Student: The target is a 3-hydroxyacyl-CoA dehydrogenase NAD binding domain-containing protein from an Actinomycetes bacterium.

Target sequence: MHFFNPVHKMKLLELVRGVATSDETVARARAWAEALADSSDFKQTPKSFRDLMAKWKAAGRAGKSDEEALWSRFKAAQDAIFARLGQENEKTEAEQRENLGKKQALVQRAQALLPLTDLGSAKTTLREIAKEWEGIGPVPRDERAKVEGALRKVEDAVRAAEQEQWRKSDPVARGRAQSTVDQLTTAIDKLRKQLHAAEAAGDERKASEAREAIEARQQWLAQAEAALQEFSG

Starting nanobody sequence: QVQLQESGGGLVQAGGSLRLSCAASGSTFSRLAMGWYRQAPGKLRELVAAISTSGLTLYADSVKGRFTISRDNAKNTVYLQMNSLKAEDTAVYYCNAIDLASDSGSNYWGQGTQVTVSS

Structure prediction before any mutation:
Amino acid sequence: MHFFNPVHKMKLLELVRGVATSDETVARARAWAEALADSSDFKQTPKSFRDLMAKWKAAGRAGKSDEEALWSRFKAAQDAIFARLGQENEKTEAEQRENLGKKQALVQRAQALLPLTDLGSAKTTLREIAKEWEGIGPVPRDERAKVEGALRKVEDAVRAAEQEQWRKSDPVARGRAQSTVDQLTTAIDKLRKQLHAAEAAGDERKASEAREAIEARQQWLAQAEAALQEFSG
Amino acid sequence: QVQLQESGGGLVQAGGSLRLSCAASGSTFSRLAMGWYRQAPGKLRELVAAISTSGLTLYADSVKGRFTISRDNAKNTVYLQMNSLKAEDTAVYYCNAIDLASDSGSNYWGQGTQVTVSS
């Protein structure tokens, strides 16, 4: 219902009905109306009607018989122009509704990917949808944000899943955590042997030092193992 | 032999920030894993943040997202940036250095720096 300005249509109708003119003024307005009705330049027609209405208003009232005849011809020209504009708007609106239906079907295909079960196939399907989407023309203005937003929500979900897979599969960070766990485990084993030897020898200073070194490394190990589990899942 | 010296402690209001520094002197800093421990009154010393020679950072759950450990090997210094401080962060903070190599039991401690968070 937005193919042409409704205020423009109502103003034009009000001007046509409200004009009262002298015989000379009506003759000039009739000549202008007849010239406009014969015009093939319908793209300029709304502006031409504004100009004609201004001339009609300035020209004054015609006699009763001439006024009725001029009004009839002016009304016919107005009706023909608005009918043609109405037909062009209906055709455009019908095309846009058809395009909306096509985009809504693509959104339904995209939404069927959720919840995600296979990231690779989901990316392939979205690529195909995007290609088809680019080939579809305009949709009604009041539906555009809704249909585009619906597709964008699915695209965002797939992108977030892809980023999460990259994070979980970082082999450098996992390797650093595993290496730290291995180094700490080896060091603690050696320190336990040193502790046992110090205890057997009655060397309390060395035993105390070994216990402290073990405790420090055990706290490190606990945190490194927790970090390693985060990379595993 | 490694010597560790902490600085940057003090009194701060809850929600505030402090940056602790630990300067190491002696040889082998680049071979040392560095950590920050803390000990509140009546509690055991706990590891709150650690950084390995390869740059792996580890954090206790109680400080994740609030504390950041970093190291500057050119300056032989490790830092603890403490943000959004809470009363329960009140403790003596100790710098610690360990050699992760399999042949060493080295374990070096600083003297500690007091951090007090007022409500």

Every structure and effect on binding discussed here is predicted by computation, not measured.

Numbering straight along each chain, the first variant makes the binder edits S54R and S104Y. S54 in CDR2 rests against target R176, while S104 in CDR3 has no steady contact. Would the pair be a step backward?

Tutor: Yes, predicted binding worsens greatly, and the starting design remains the current lead. The variant has no reliable placement on the target. An arginine beside target R176 might be repelled, but the tyrosine could equally be responsible.

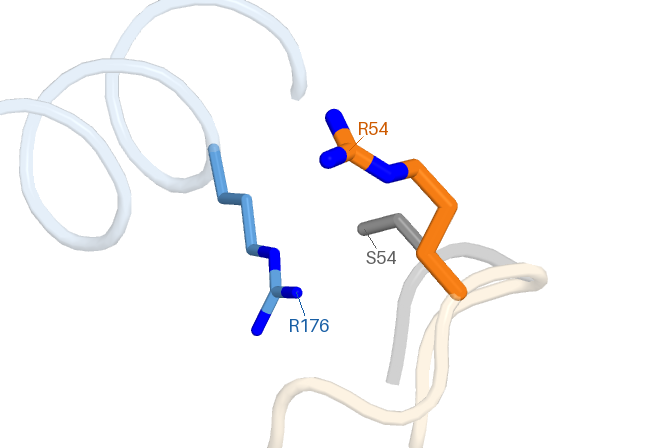
Binder edit S54R near target R176, overlaid on the earlier pose, with the old side chain gray, the new one orange and the target blue. Dashes in these pictures mark polar contacts in a single prediction; only those that persist from model to model count as bonds in the text.

Student: Binder L56 in CDR2 lies against target R176, A177 and T180. Does L56F undermine what the current lead does well?

Tutor: Yes, it undermines predicted binding, and no dependable pose emerges. Phenylalanine is still hydrophobic, so its broad, rigid ring may simply fit this stretch of helix less well.

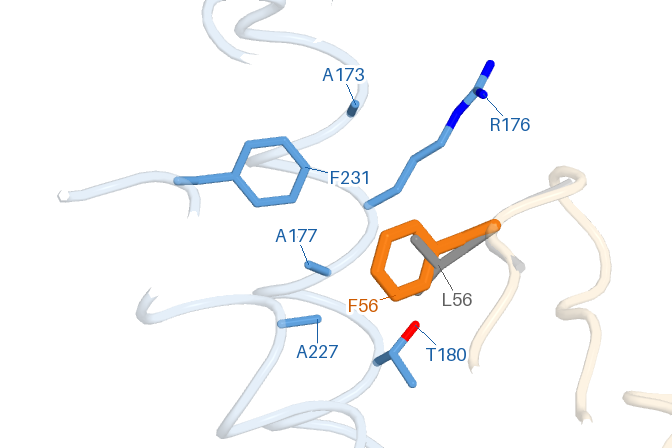
Binder edit L56F among target A173, R176, A177, T180, A227 and F231.

Student: Binder L100 in CDR3 meets target L184. Tighter or looser binding after L100Y?

Tutor: Much looser, the prediction says, with no convincing bound arrangement. Two leucines make a compact nonpolar contact, which a larger ring with a polar tip probably cannot reproduce.

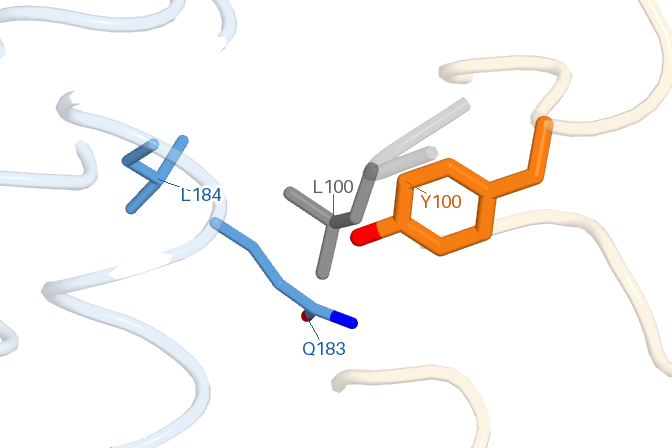
Binder edit L100Y near target Q183 and L184, overlaid on the earlier pose.

Student: In the binder's CDR3, S102 has no lasting contact, and G105 grazes target L191, A213 and R217. Does S102G with G105L improve binding, or is it a liability?

Tutor: Neither; it is predicted to be neutral, so the edits are not kept. G102 still has no steady partner, while L105 settles against target L191 and Q194. Binder R45 gains a salt bridge and W109 a hydrogen bond to target E212, and the backbone of binder S54 bonds to target R176. These added contacts bring no clear benefit.

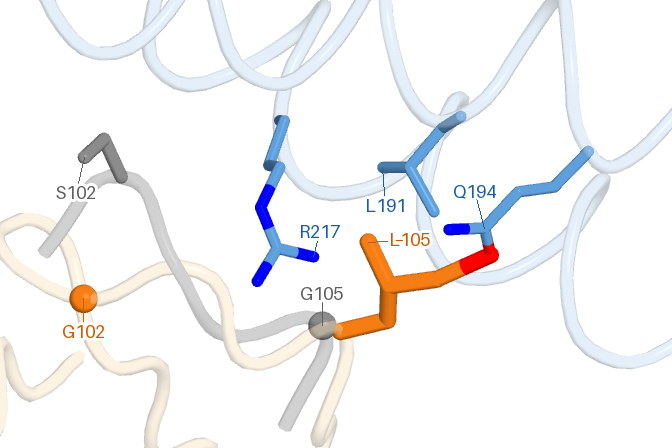
Binder edits G105L and S102G with target L191, Q194 and R217, the old binder overlaid on the new pose.

Student: Back to binder S54, against target R176, and S104, without a steady partner. True or false: S54H with S104Y changes binding very little.

Tutor: False; predicted binding deteriorates sharply, and the pose is uncertain. S104Y is shared with the first variant, which makes it a suspect, but both variants also enlarge position 54, so the cause stays open.

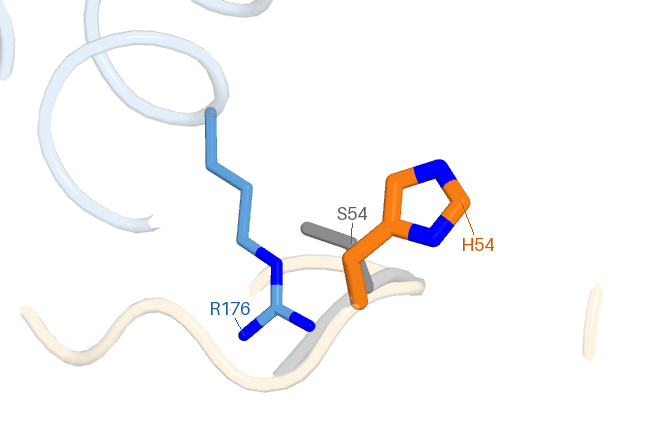
Binder edit S54H beside target R176.

Student: Binder D103 in CDR3 only brushes target K190. Is D103Q a favourable change?

Tutor: No, it is predicted to be very unfavourable, leaving no trustworthy pose. Glutamine removes a negative charge near a lysine, so an attraction may be lost. The aspartate might also help shape the loop; its faint contact alone does not explain the drop.

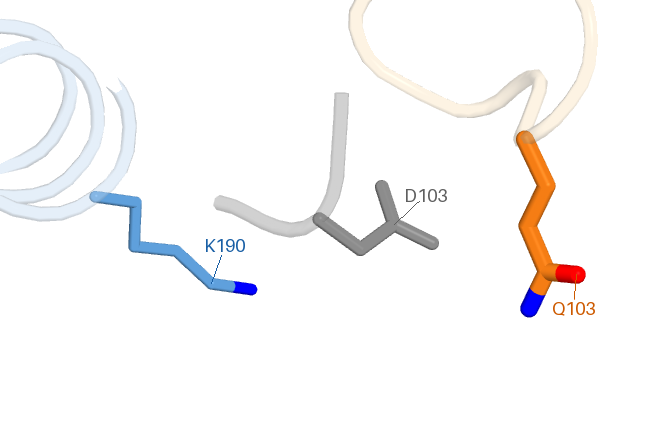
Binder edit D103Q near target K190, overlaid on the earlier pose.

Student: Binder I51 in CDR2 makes only glancing contact with target W220. Would I51H be a step backward?

Tutor: No, a predicted step forward, and this variant becomes the current lead. H51 still hardly reaches W220, but the backbone of binder S54 gains a hydrogen bond to target R176. The effect may be indirect, through the way CDR2 sits, although that bond also appears in the neutral S102G and G105L variant.

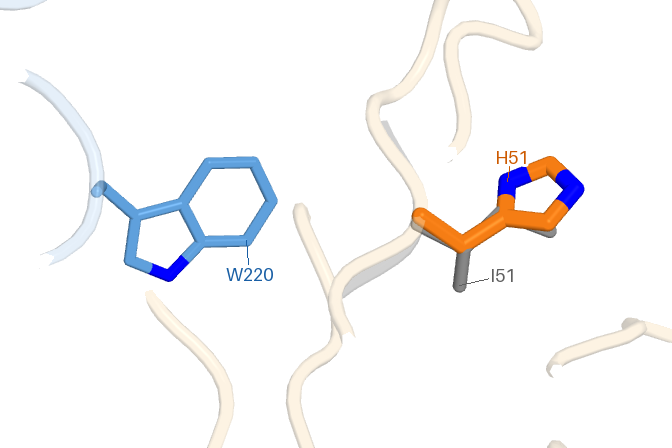
Binder edit I51H near target W220.

Student: Binder I98 in CDR3 leans on target R217 and W220. Does I98M undermine what the current lead has gained?

Tutor: No, it builds on it in the prediction, and joins H51 in the current lead. M98 lies against target A216 and R217. Binder R45 gains a salt bridge to target E212 and binder L100 reaches R217, though binder L58 loses touch with W220. Unbranched, flexible methionine may follow the helix surface more easily than isoleucine.

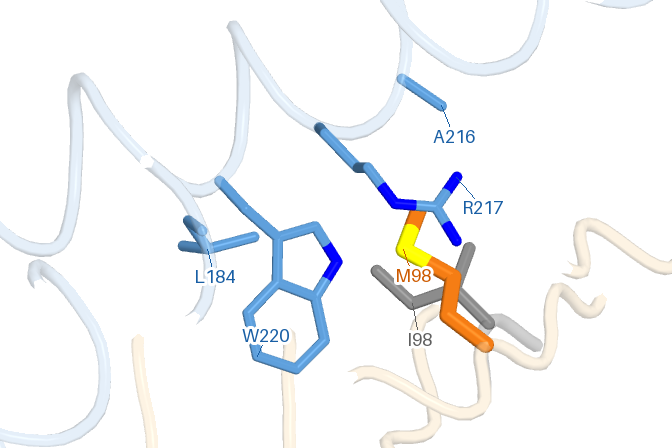
Binder edit I98M among target L184, A216, R217 and W220.

Student: Binder L58 in CDR2 now touches target Q223 and A224, and binder L100 touches target L184 and R217. Tighter or looser after L58W with L100T?

Tutor: Far looser, as modelled, and the binder cannot be placed with confidence. Tryptophan may crowd the helix, while small, polar threonine may give up hydrophobic contact. Either or both could be at fault.

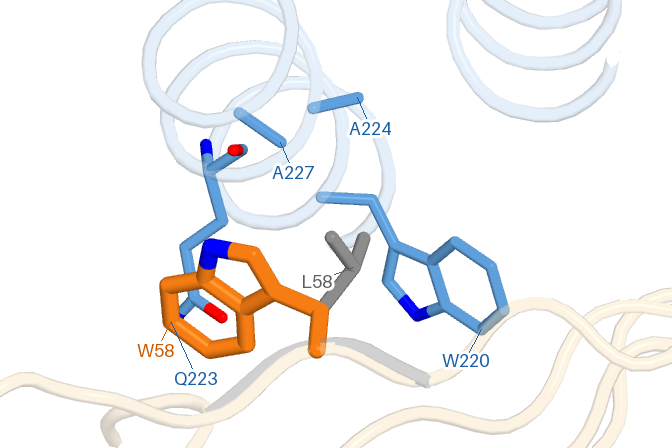
Binder edit L58W near target W220, Q223, A224 and A227, overlaid on the earlier pose.

Student: Take binder L100 alone, against target L184 and R217. Does L100R improve binding, or is it a liability?

Tutor: It is a severe predicted liability, again without a reliable pose. Arginine would put a positive charge beside a leucine and another arginine. Together with L100Y, this suggests the site prefers a moderately sized nonpolar side chain.

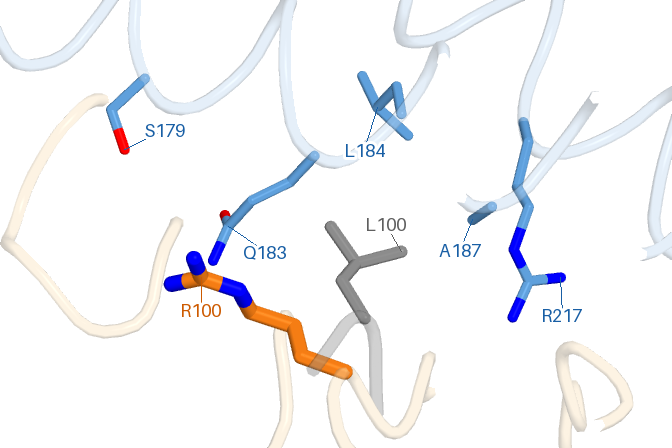
Binder edit L100R near target S179, Q183, L184, A187 and R217, overlaid on the earlier pose.

Student: Binder S54 contacts target R176 and bonds to it through its own backbone, while binder G105 skims target L191, A213 and R217. True or false: S54N with G105D changes binding very little.

Tutor: False; predicted binding improves, and both edits enter the current lead. N54 keeps the serine's contacts and adds hydrogen bonds to target T180 and the backbone of R176, plausibly because its amide can both donate and accept. D105 only grazes target L191, Q194, A213 and R217. Binder M98 trades target A216 for W220, and binder L100 leaves R217. The contacts point to N54, but this pair alone cannot assign credit.

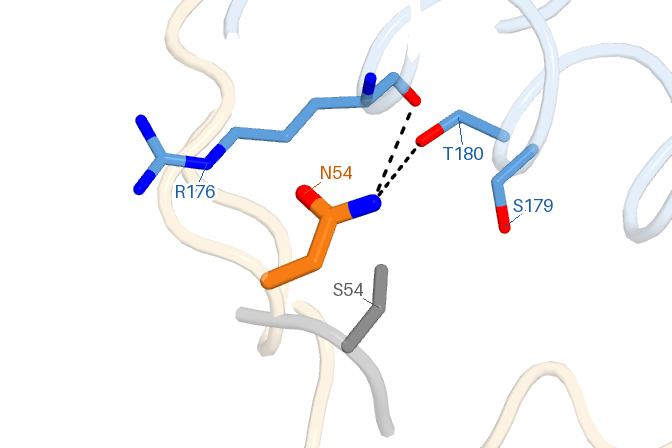
Binder edit S54N beside target R176, S179 and T180.

Student: Binder D105 has just those light contacts. Is reverting it with D105G favourable?

Tutor: It is predicted to be neutral, so the current lead keeps D105. Glycine brushes target L191, A213 and R217, binder L100 regains R217, and the backbone of binder D103 bonds to target Q194. Since the aspartate is dispensable, S54N probably supplies the preceding gain.

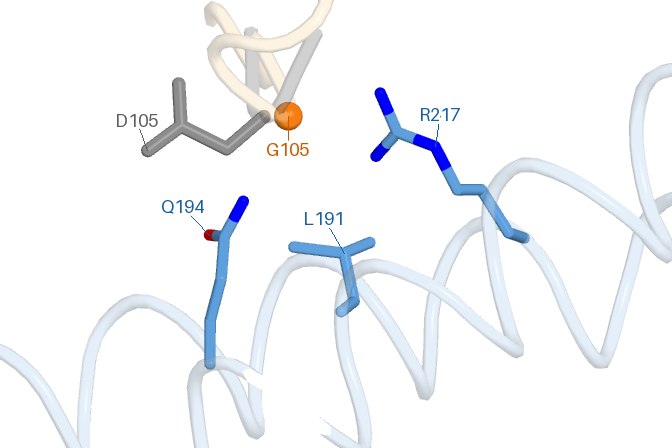
Binder edit D105G near target L191, Q194 and R217.

Student: Binder L58 sits against target Q223 and A224. Would L58I be a step backward?

Tutor: Yes, computed binding worsens. I58 touches the same residues, but binder framework residue L47 loses its backbone hydrogen bond to target Q223, and binder M98 shifts from target W220 to A216. Branching closer to the backbone may nudge the binder out of position, even without added bulk.

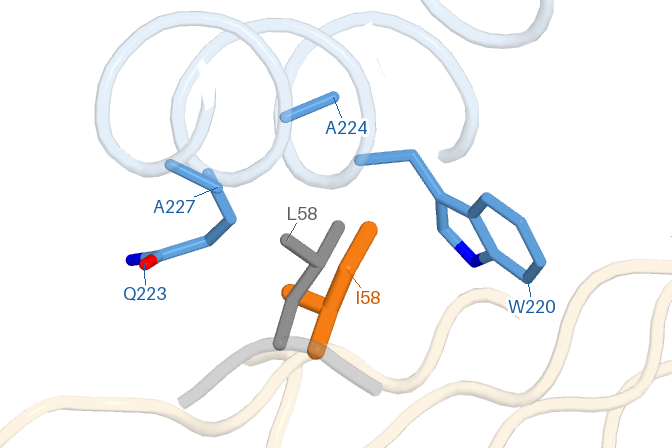
Binder edit L58I among target W220, Q223, A224 and A227.

Student: Binder S52 in CDR2 rests on target W220. Does S52F undermine the current lead?

Tutor: Yes, predicted binding suffers badly. F52 reaches target T180 and L184 as well as W220, and binder Y37 also meets W220, yet the bond from binder L47 to target Q223 disappears. The ring may act as a wedge, gaining local contacts while disturbing the wider fit.

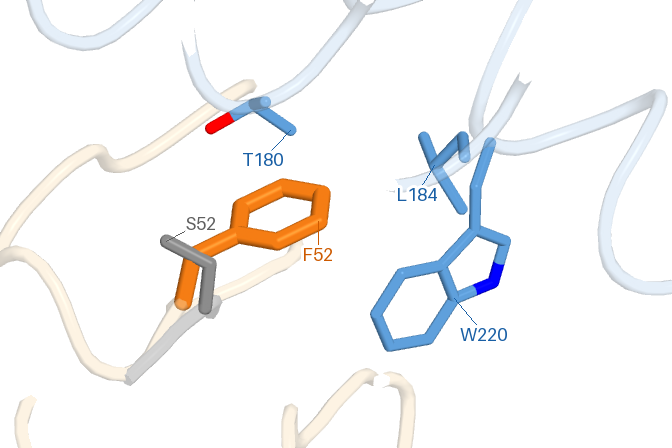
Binder edit S52F among target T180, L184 and W220.

Student: With binder S52 on target W220, and binder S104 now just brushing target R217, is binding tighter or looser after S52F with S104T?

Tutor: It is expected to be much looser than for the current lead. F52 makes the same contacts, binder L47 again loses its bond to target Q223, and T104 has no steady partner. S52F alone is enough for a large loss, and threonine does not rescue it.

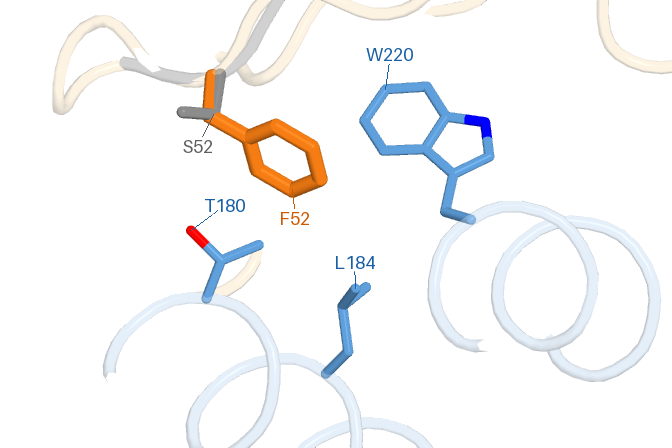
Binder edit S52F in the paired variant, with target T180, L184 and W220.

Student: Binder M98 lies against target R217 and W220. Does M98Y improve binding, or is it a liability?

Tutor: It is a major liability in the prediction. Y98 keeps R217 but loses W220, as does binder S52. The backbone bonds from binder L47 to target Q223 and from binder S106 to target R217 also go. Binder N107 bonds to R217 and binder W109 meets target E212 and A216, without making up the loss. A stiff ring probably cannot fit where methionine bends.

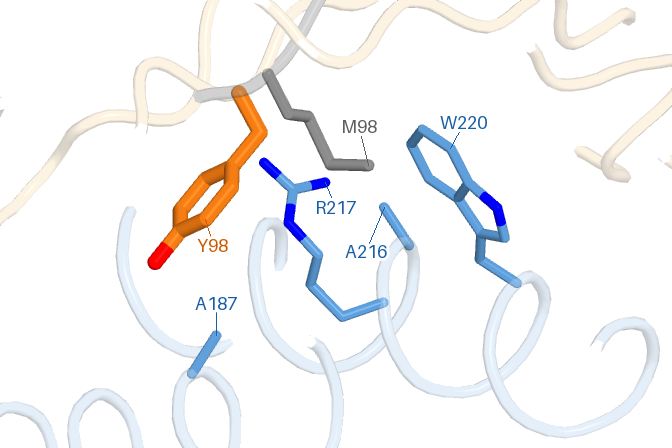
Binder edit M98Y among target A187, A216, R217 and W220.

Student: Binder L56 still covers target R176, A177 and T180. True or false: L56R changes binding very little.

Tutor: False; modelled binding deteriorates steeply, with no well-defined pose. Repulsion from target R176 may contribute, but uncharged phenylalanine also does poorly here, so leucine's size and shape probably matter too.

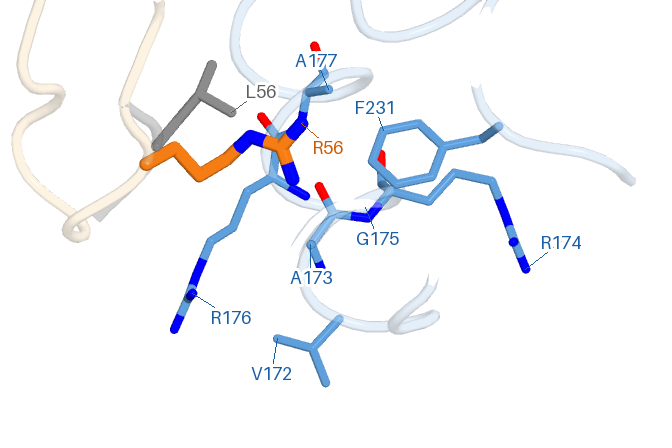
Binder edit L56R near target V172 through A177 and F231, overlaid on the earlier pose.

Student: Which design comes out best overall?

Tutor: The one carrying I51H, S54N, I98M and G105D. It is predicted to bind far better than the starting nanobody, with a confidently modelled interface.

Its sequence: QVQLQESGGGLVQAGGSLRLSCAASGSTFSRLAMGWYRQAPGKLRELVAAHSTNGLTLYADSVKGRFTISRDNAKNTVYLQMNSLKAEDTAVYYCNAMDLASDSDSNYWGQGTQVTVSS

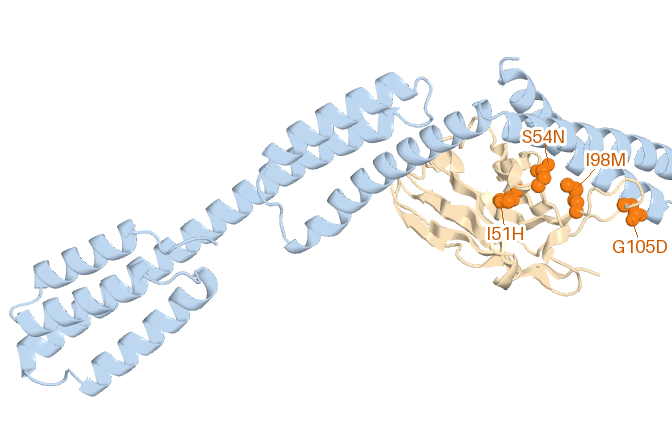
The whole final complex, with the target pale blue, the binder pale orange and the side chains that differ from the start as orange spheres.

Student: What does this target want from a binder?

Tutor: The predictions favour a close fit along its helices, with binder A33, L47, A50, S52 and M98 gathered around target W220. The framework contributes polar contacts: binder R45 and K64 form salt bridges with target E212 and E230, binder Y37 bonds to the backbone of target A216, and the backbone of binder L47 bonds to target Q219 and Q223. That Q223 bond is missing from every poorer variant that retains a clear pose.

In the binder's loops, the predictions favour histidine at 51, a small residue at 52, a hydrogen-bonding asparagine at 54, flexible methionine at 98, leucines at 56, 58 and 100, and aspartate at 103. Position 105 appears tolerant. They argue against aromatic rings at 52, 56, 98 and 100, arginine at 56 or 100, isoleucine at 58, and a bulky residue at 54 combined with tyrosine at 104. Overall, they favour side chains that preserve the binder's seating over ones that merely touch more of the target.